Interviewer: The target is an IrrE N-terminal-like domain-containing protein, with this sequence: MGIEELDYLKHYKPTETELRMSESLISHGVTKPAHLETEKIQIAYRVLVMEMDFPSASFGRLGIVLKKGITGERYKNDFYHEFAHWLGHSGNQLQMSKQQKLAQEMQAEQMSLYLRIPYHMLNLVDFSSEDCIIEIADIFGVPIELAKRRLKKIEDNVLCHYDKDADLIHANKII

The starting minibinder is: MKLKFSRQEKEEYRPVFEFIADAIKAKNGKVDQEELRKQFRKILRKILKARGIDVDDDDVLDAGIDEILAD

Designer: All structures and binding outcomes here are computational predictions, and none has been measured.

Interviewer: The first candidate changes the binder's phenylalanine 19 to tryptophan. What does that residue touch?

Designer: Phe19, in helix 1, rests against the target's Phe54, Ala57, Phe59 and Leu94. The candidate ranks far worse, and no reliable binding pose emerges. The double ring is probably too bulky for this site.

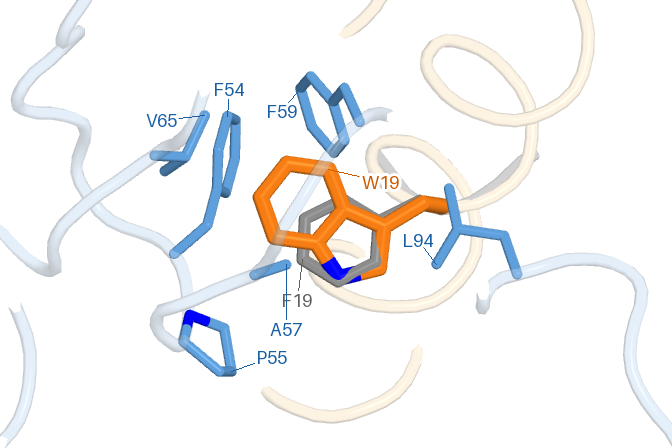
Phenylalanine 19 to tryptophan, overlaid on the earlier pose, with the old side chain gray, the new one orange and target residues including Phe54, Ala57 and Phe59 blue. Here and below, any dashes link polar atoms that lie close in one sampled model; the text goes by what most predictions agree on, which may be fewer bonds.

Interviewer: What about phenylalanine 19 to leucine, together with glutamate 11 to leucine?

Designer: Unlike Phe19, the binder's Glu11 has no consistent target contact. The pair is expected to reduce affinity sharply, and the binder finds no convincing placement. I suspect the missing ring, though two simultaneous mutations leave that open.

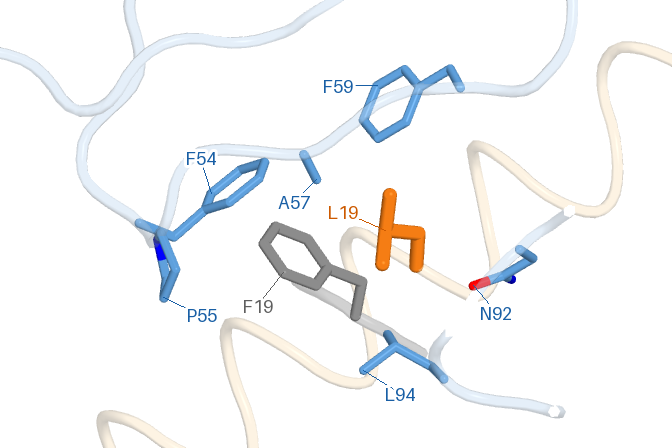
Phenylalanine 19 to leucine, near the target's Phe54, Ala57, Phe59 and Leu94.

Interviewer: And proline 15 to asparagine, also in helix 1?

Designer: Pro15 lies against the target's Asn92, Leu94 and Gln95. The ranking is essentially unchanged. Asparagine touches only Asn92 but hydrogen-bonds to it, perhaps offsetting the lost packing. We keep the starting sequence.

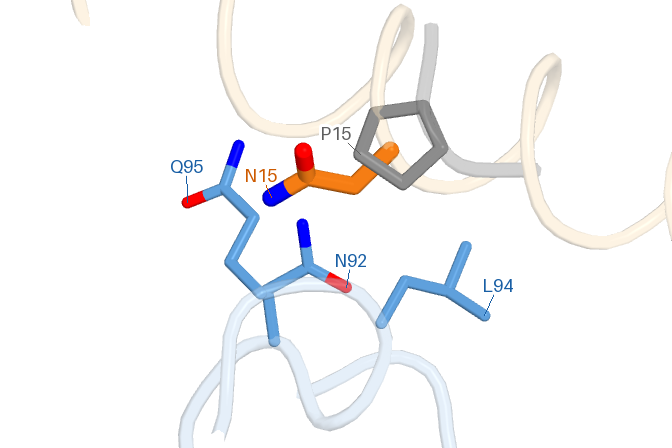
Proline 15 to asparagine, beside the target's Asn92, Leu94 and Gln95.

Interviewer: How does phenylalanine 19 to tyrosine fare, paired with lysine 38 to arginine?

Designer: Phe19 sits in its hydrophobic site, while Lys38, in helix 2, has no regular partner on the target. This candidate ranks better and becomes the parent sequence, the basis for further mutations. Tyr19 keeps the target's Phe54, Ala57 and Phe59, leaves Leu94, and hydrogen-bonds to the backbone of Pro55. Arg38 makes no stable contact, so tyrosine seems the likelier contributor, but its effect isn't isolated.

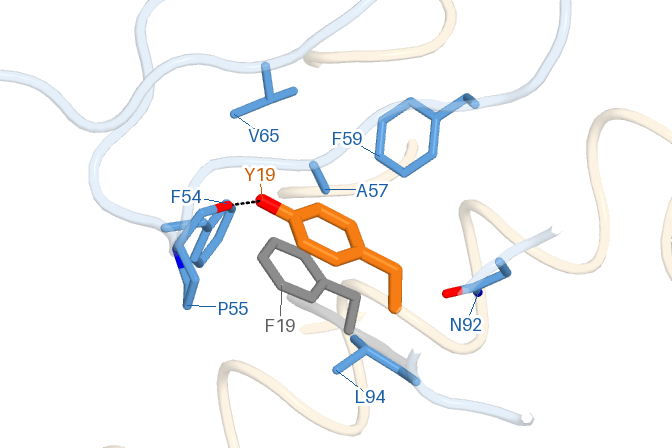
Phenylalanine 19 to tyrosine, among the target's Phe54, Pro55, Ala57 and Phe59.

Interviewer: Suppose we change tyrosine 19 to histidine and proline 15 to valine.

Designer: In the parent sequence, Tyr19 has those ring contacts and the hydrogen bond, and Pro15 touches the target's Asn92. The two designs rank about equally, so we keep the parent sequence. Val15 loses steady contact, and His19 retains the target's Phe54, Ala57 and Phe59 without the hydrogen bond. A suitably sized aromatic ring may matter more than that bond.

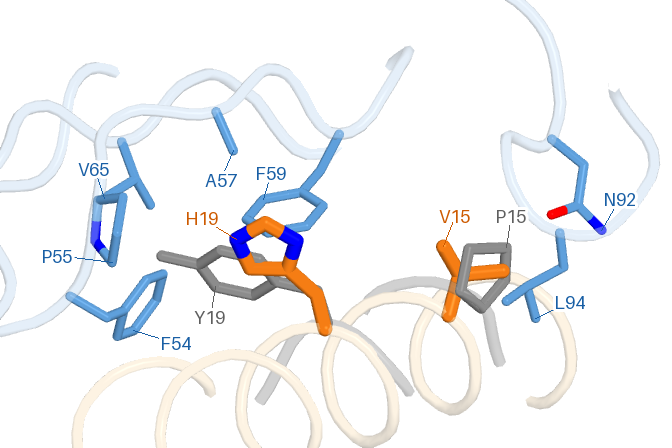
Tyrosine 19 to histidine and proline 15 to valine, with the target's Phe54, Ala57, Phe59 and Asn92.

Interviewer: What happens with lysine 42 to aspartate?

Designer: Lys42, in helix 2, leans on the target's Met52. A large drop in affinity is predicted. Asp42 holds no lasting contact, and the binder's Lys46 slips off the target's Met50. Aspartate is probably too short to pack here, and the target's nearby Glu51 and Asp53 may repel it.

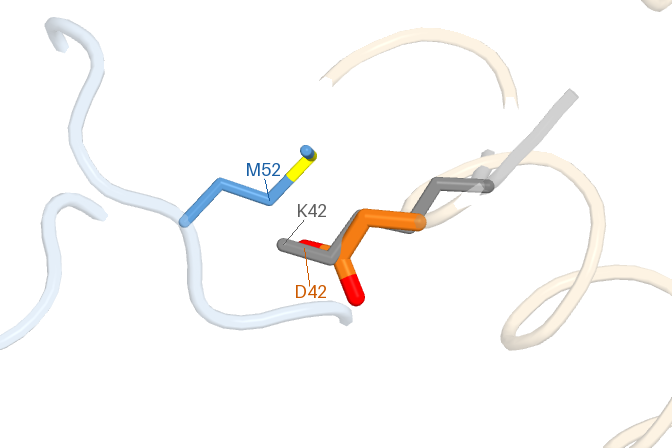
Lysine 42 to aspartate, beside the target's Met52.

Interviewer: And glutamate 18 to lysine, in helix 1?

Designer: Glu18 has no persistent contact with the target at this stage. The mutation ranks worse. Lys18 finds no partner either, while small shifts elsewhere include the binder's Glu12 leaving the target's Leu62. The contacts offer no clear explanation.

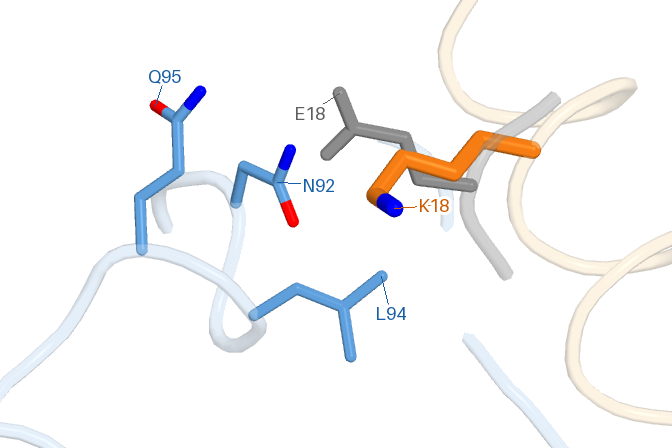
Glutamate 18 to lysine, with the target's Asn92, Leu94 and Gln95.

Interviewer: The next candidate combines alanine 23 to aspartate with arginine 51 to methionine.

Designer: The binder's Ala23 meets the target's Phe54, and its Arg51 only grazes the target's Arg61 and Leu62. This ranks far worse, with no dependable pose. A carboxylate between the target's hydrophobic Phe54 and acidic Asp53 could be costly, but I can't separate the two mutations.

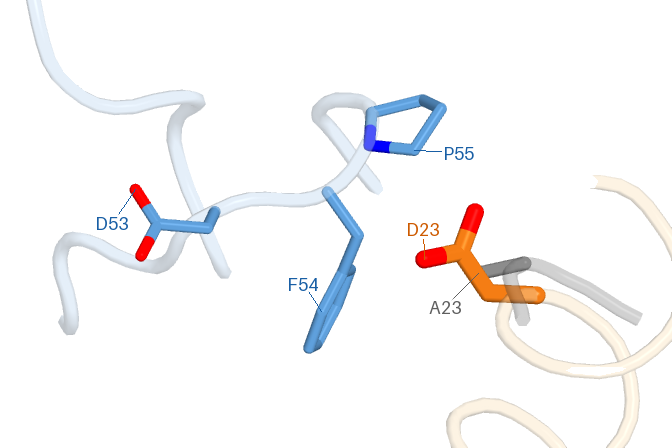
Alanine 23 to aspartate, near the target's Asp53, Phe54 and Pro55.

Interviewer: What does isoleucine 43 to phenylalanine do?

Designer: Ile43, in helix 2, contacts the target's Met50 and Met52. The mutation is expected to enhance affinity, and it joins the parent sequence. Phe43 keeps Met50 and trades Met52 for Leu62 and Val65, so the larger ring likely fills the hydrophobic surface of these target strands more fully. The binder's Tyr19 also gains a hydrogen bond to the target's Ser56 backbone, and its Arg38 forms a salt bridge with the target's Asp53.

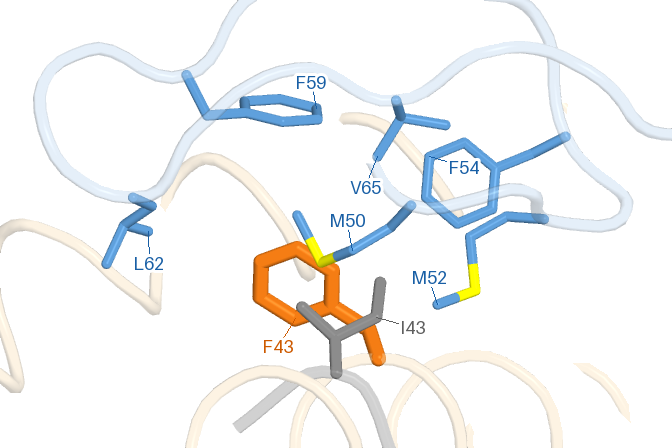
Isoleucine 43 to phenylalanine, among the target's Met50, Met52, Leu62 and Val65.

Interviewer: One helical turn along, how about isoleucine 47 to tyrosine?

Designer: Ile47 sits against the target's Met50 and Leu62. The candidate ranks better, so Tyr47 is carried forward. It keeps both contacts and adds Leu48, plausibly because a broad ring covers more of this nonpolar patch. The binder's Phe43 now reaches the target's Phe54, and its Lys46 hydrogen-bonds to the target's Glu51 backbone, although the Arg38 salt bridge disappears.

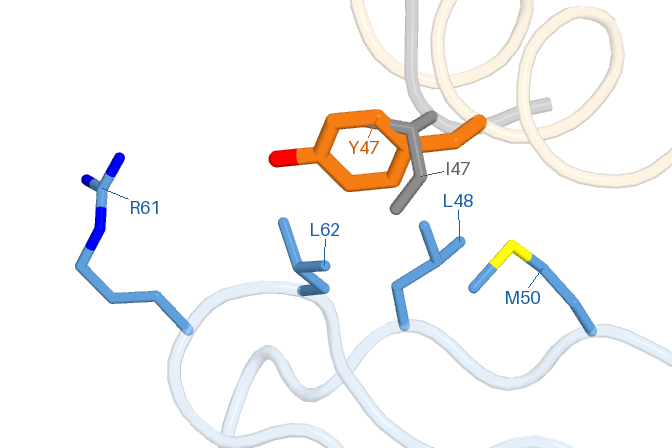
Isoleucine 47 to tyrosine, with the target's Leu48, Met50 and Leu62.

Interviewer: And tyrosine 47 to glutamate?

Designer: Tyr47 spans the target's Leu48, Met50 and Leu62. Replacing it is expected to reduce affinity greatly. Glu47 still touches both leucines but loses Met50, and the salt bridge between the binder's Lys42 and the target's Asp53 goes too. A charged group probably pays for shedding water here without gaining a partner.

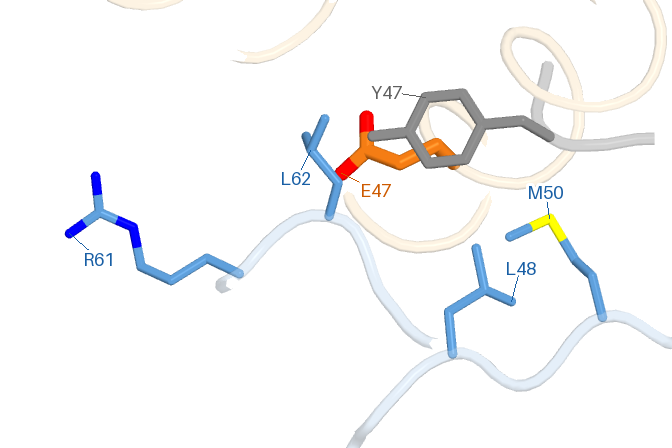
Tyrosine 47 to glutamate, with the target's Leu48, Met50 and Leu62.

Interviewer: Next door in the binder, what about lysine 46 to methionine?

Designer: Lys46 lies along the target's Met50 and Met52 and hydrogen-bonds to the Glu51 backbone. This one ranks worse. Methionine preserves the packing but cannot donate that bond, and the binder's Tyr19 loses its bond to the target's Ser56. Hydrophobic length alone seems insufficient, and a positive tip may suit this acidic stretch.

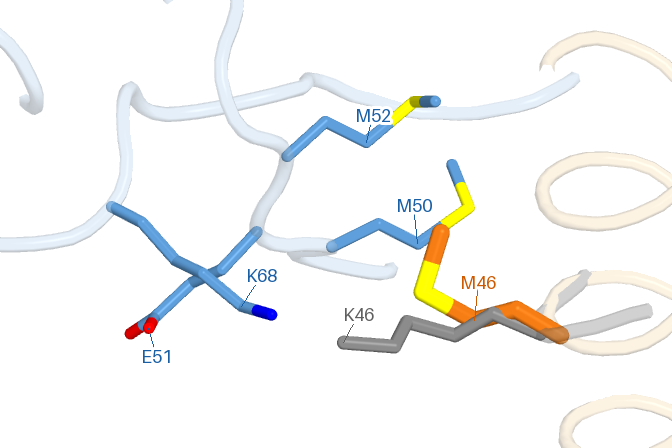
Lysine 46 to methionine, beside the target's Met50, Glu51 and Met52.

Interviewer: Then comes glutamate 11 to glutamine with alanine 50 to serine.

Designer: The binder's Glu11 has no regular contact, and Ala50, in helix 2, touches the target's Leu48. Predicted affinity holds about level, and neither mutation is kept. Gln11 stays unengaged and Ser50 still meets Leu48, suggesting that either small side chain fits there.

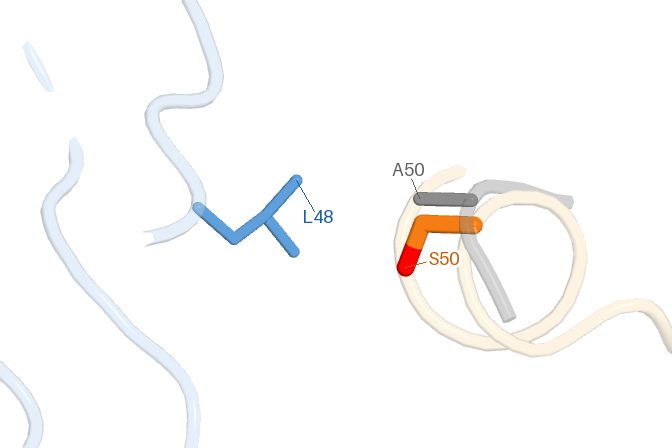
Alanine 50 to serine, next to the target's Leu48.

Interviewer: How do isoleucine 20 to threonine and phenylalanine 43 to alanine fare together?

Designer: The binder's Ile20 contacts the target's Phe54, while Phe43 covers Met50, Phe54, Leu62 and Val65. The candidate ranks far worse. The binder adopts a different pose, with Thr20 on the target's Met50 and Phe59, and Ala43 on its Leu48. Shrinking both side chains likely hollows out the hydrophobic center, though their individual shares are unknown.

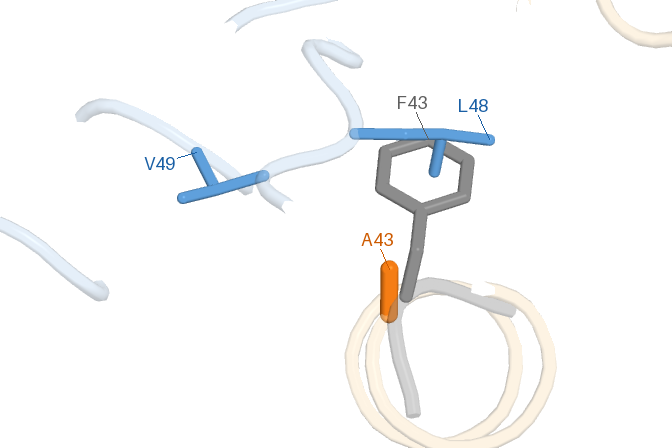
Phenylalanine 43 to alanine, with the old binder overlaid on the new pose, near the target's Leu48 and Val49.

Interviewer: What about glutamate 12 to aspartate plus lysine 46 to arginine?

Designer: The binder's Glu12 touches the target's Arg61 and Leu62, forming a salt bridge with Arg61. Lys46 has its two methionine contacts and backbone bond. The ranking hardly moves, and the parent sequence stands. Asp12 keeps the salt bridge, and Arg46 keeps the packing without the hydrogen bond. Alongside the methionine result, that suggests the charge at 46 matters more than that particular bond.

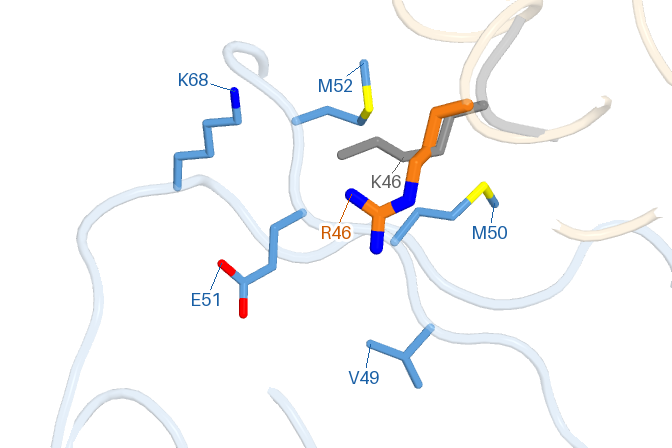
Lysine 46 to arginine, beside the target's Met50, Glu51 and Met52.

Interviewer: And tyrosine 19 to leucine, on its own?

Designer: Tyr19 now nestles against the target's Phe54, Pro55, Ala57 and Phe59, hydrogen-bonding to the Pro55 and Ser56 backbones. Expected affinity falls steeply, and no credible pose remains. Since phenylalanine and histidine are tolerated without those bonds, losing the flat ring is the likely cause.

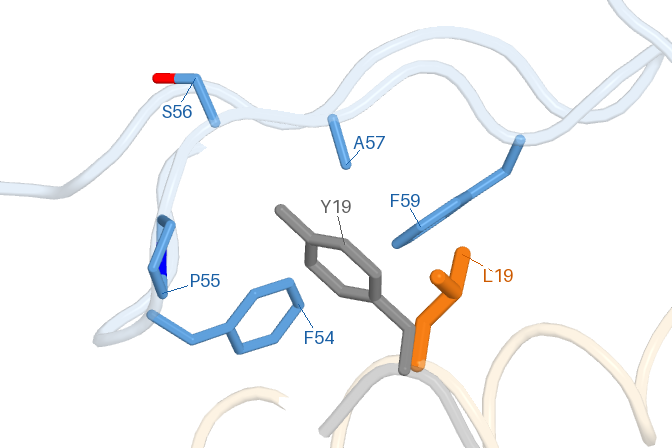
Tyrosine 19 to leucine, with the target's Phe54, Pro55, Ser56, Ala57 and Phe59.

Interviewer: What happens with valine 16 to tryptophan?

Designer: Val16, in helix 1, touches the target's Phe59. The candidate ranks far worse. Trp16 reaches the target's Ala57, Ser58, Phe59, Leu62 and Val65, but the binder's Phe43 loses the target's Phe54. The extra contacts may reflect crowding, with tryptophan intruding on surface that Phe43 already uses.

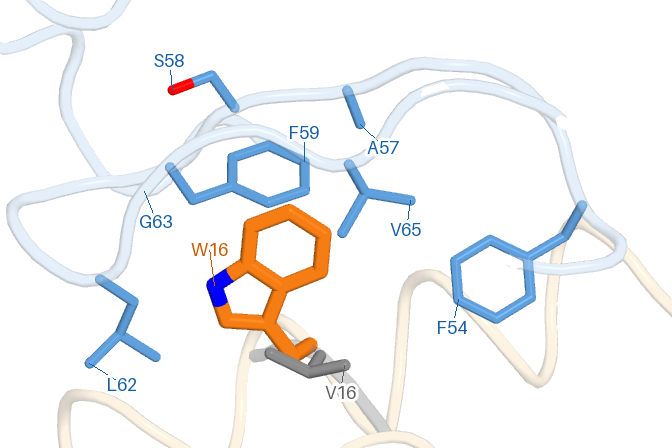
Valine 16 to tryptophan, among the target's Ala57, Ser58, Phe59, Leu62 and Val65.

Interviewer: And aspartate 22 to asparagine with tyrosine 47 to arginine?

Designer: The binder's Asp22 has no settled contact, whereas Tyr47 covers the target's Leu48, Met50 and Leu62. Together they are expected to reduce affinity substantially. Asn22 just brushes the target's Leu94, Arg47 retains only Leu62, and the binder's Lys46 loses its backbone bond. As with glutamate, a charge at 47 probably suits the patch poorly, though Asn22 could contribute.

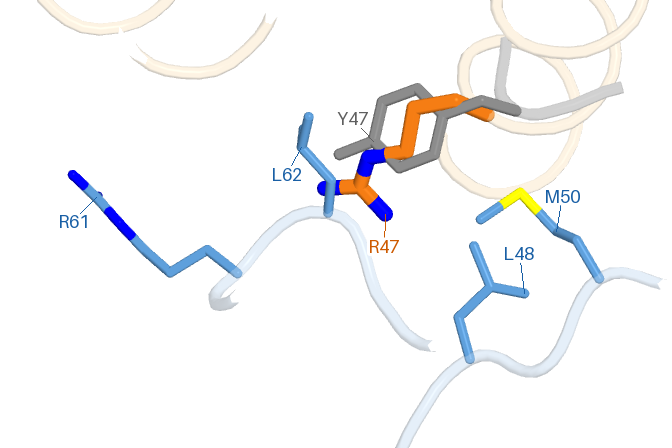
Tyrosine 47 to arginine, with the target's Leu48, Met50, Arg61 and Leu62.

Interviewer: Which design comes out best overall?

Designer: The one carrying phenylalanine 19 to tyrosine, lysine 38 to arginine, isoleucine 43 to phenylalanine and isoleucine 47 to tyrosine. It ranks far better than the start, and its interface is predicted with confidence.

Its sequence is: MKLKFSRQEKEEYRPVFEYIADAIKAKNGKVDQEELRRQFRKFLRKYLKARGIDVDDDDVLDAGIDEILAD

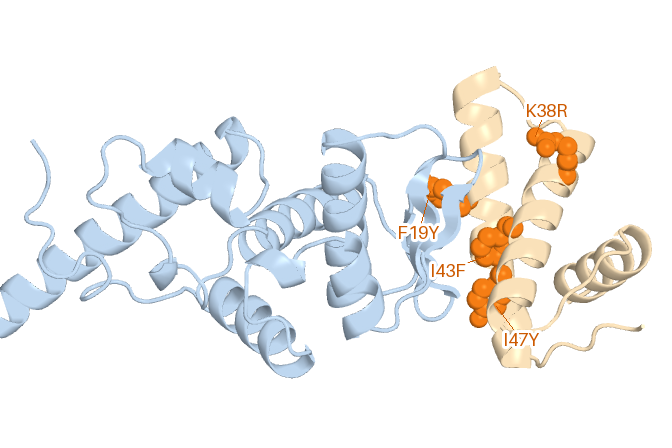
The final complex, with the target pale blue, the binder pale orange and the side chains that differ from the start as orange spheres.

Interviewer: So what does this target want from a binder?

Designer: The predictions favor aromatic rings at binder positions 19, 43 and 47. Position 19 suits a single ring against the target's Phe54, Ala57 and Phe59, with tyrosine also reaching the loop backbone. Phe43 and Tyr47 cover the hydrophobic surface formed by the target's Leu48, Met50, Leu62 and Val65. Around them, the predictions favor a compact Val16, an acid at 12 facing the target's Arg61, and long, positive side chains at 42 and 46 along the target's stretch from Met50 to Asp53.

They disfavor tryptophan at 16 or 19, leucine at 19, lysine at 18, methionine at 46 and acids at 42 or 47. Less certainly, because the mutations come in pairs, they also argue against aspartate at 23, arginine at 47 and shrinking 20 and 43.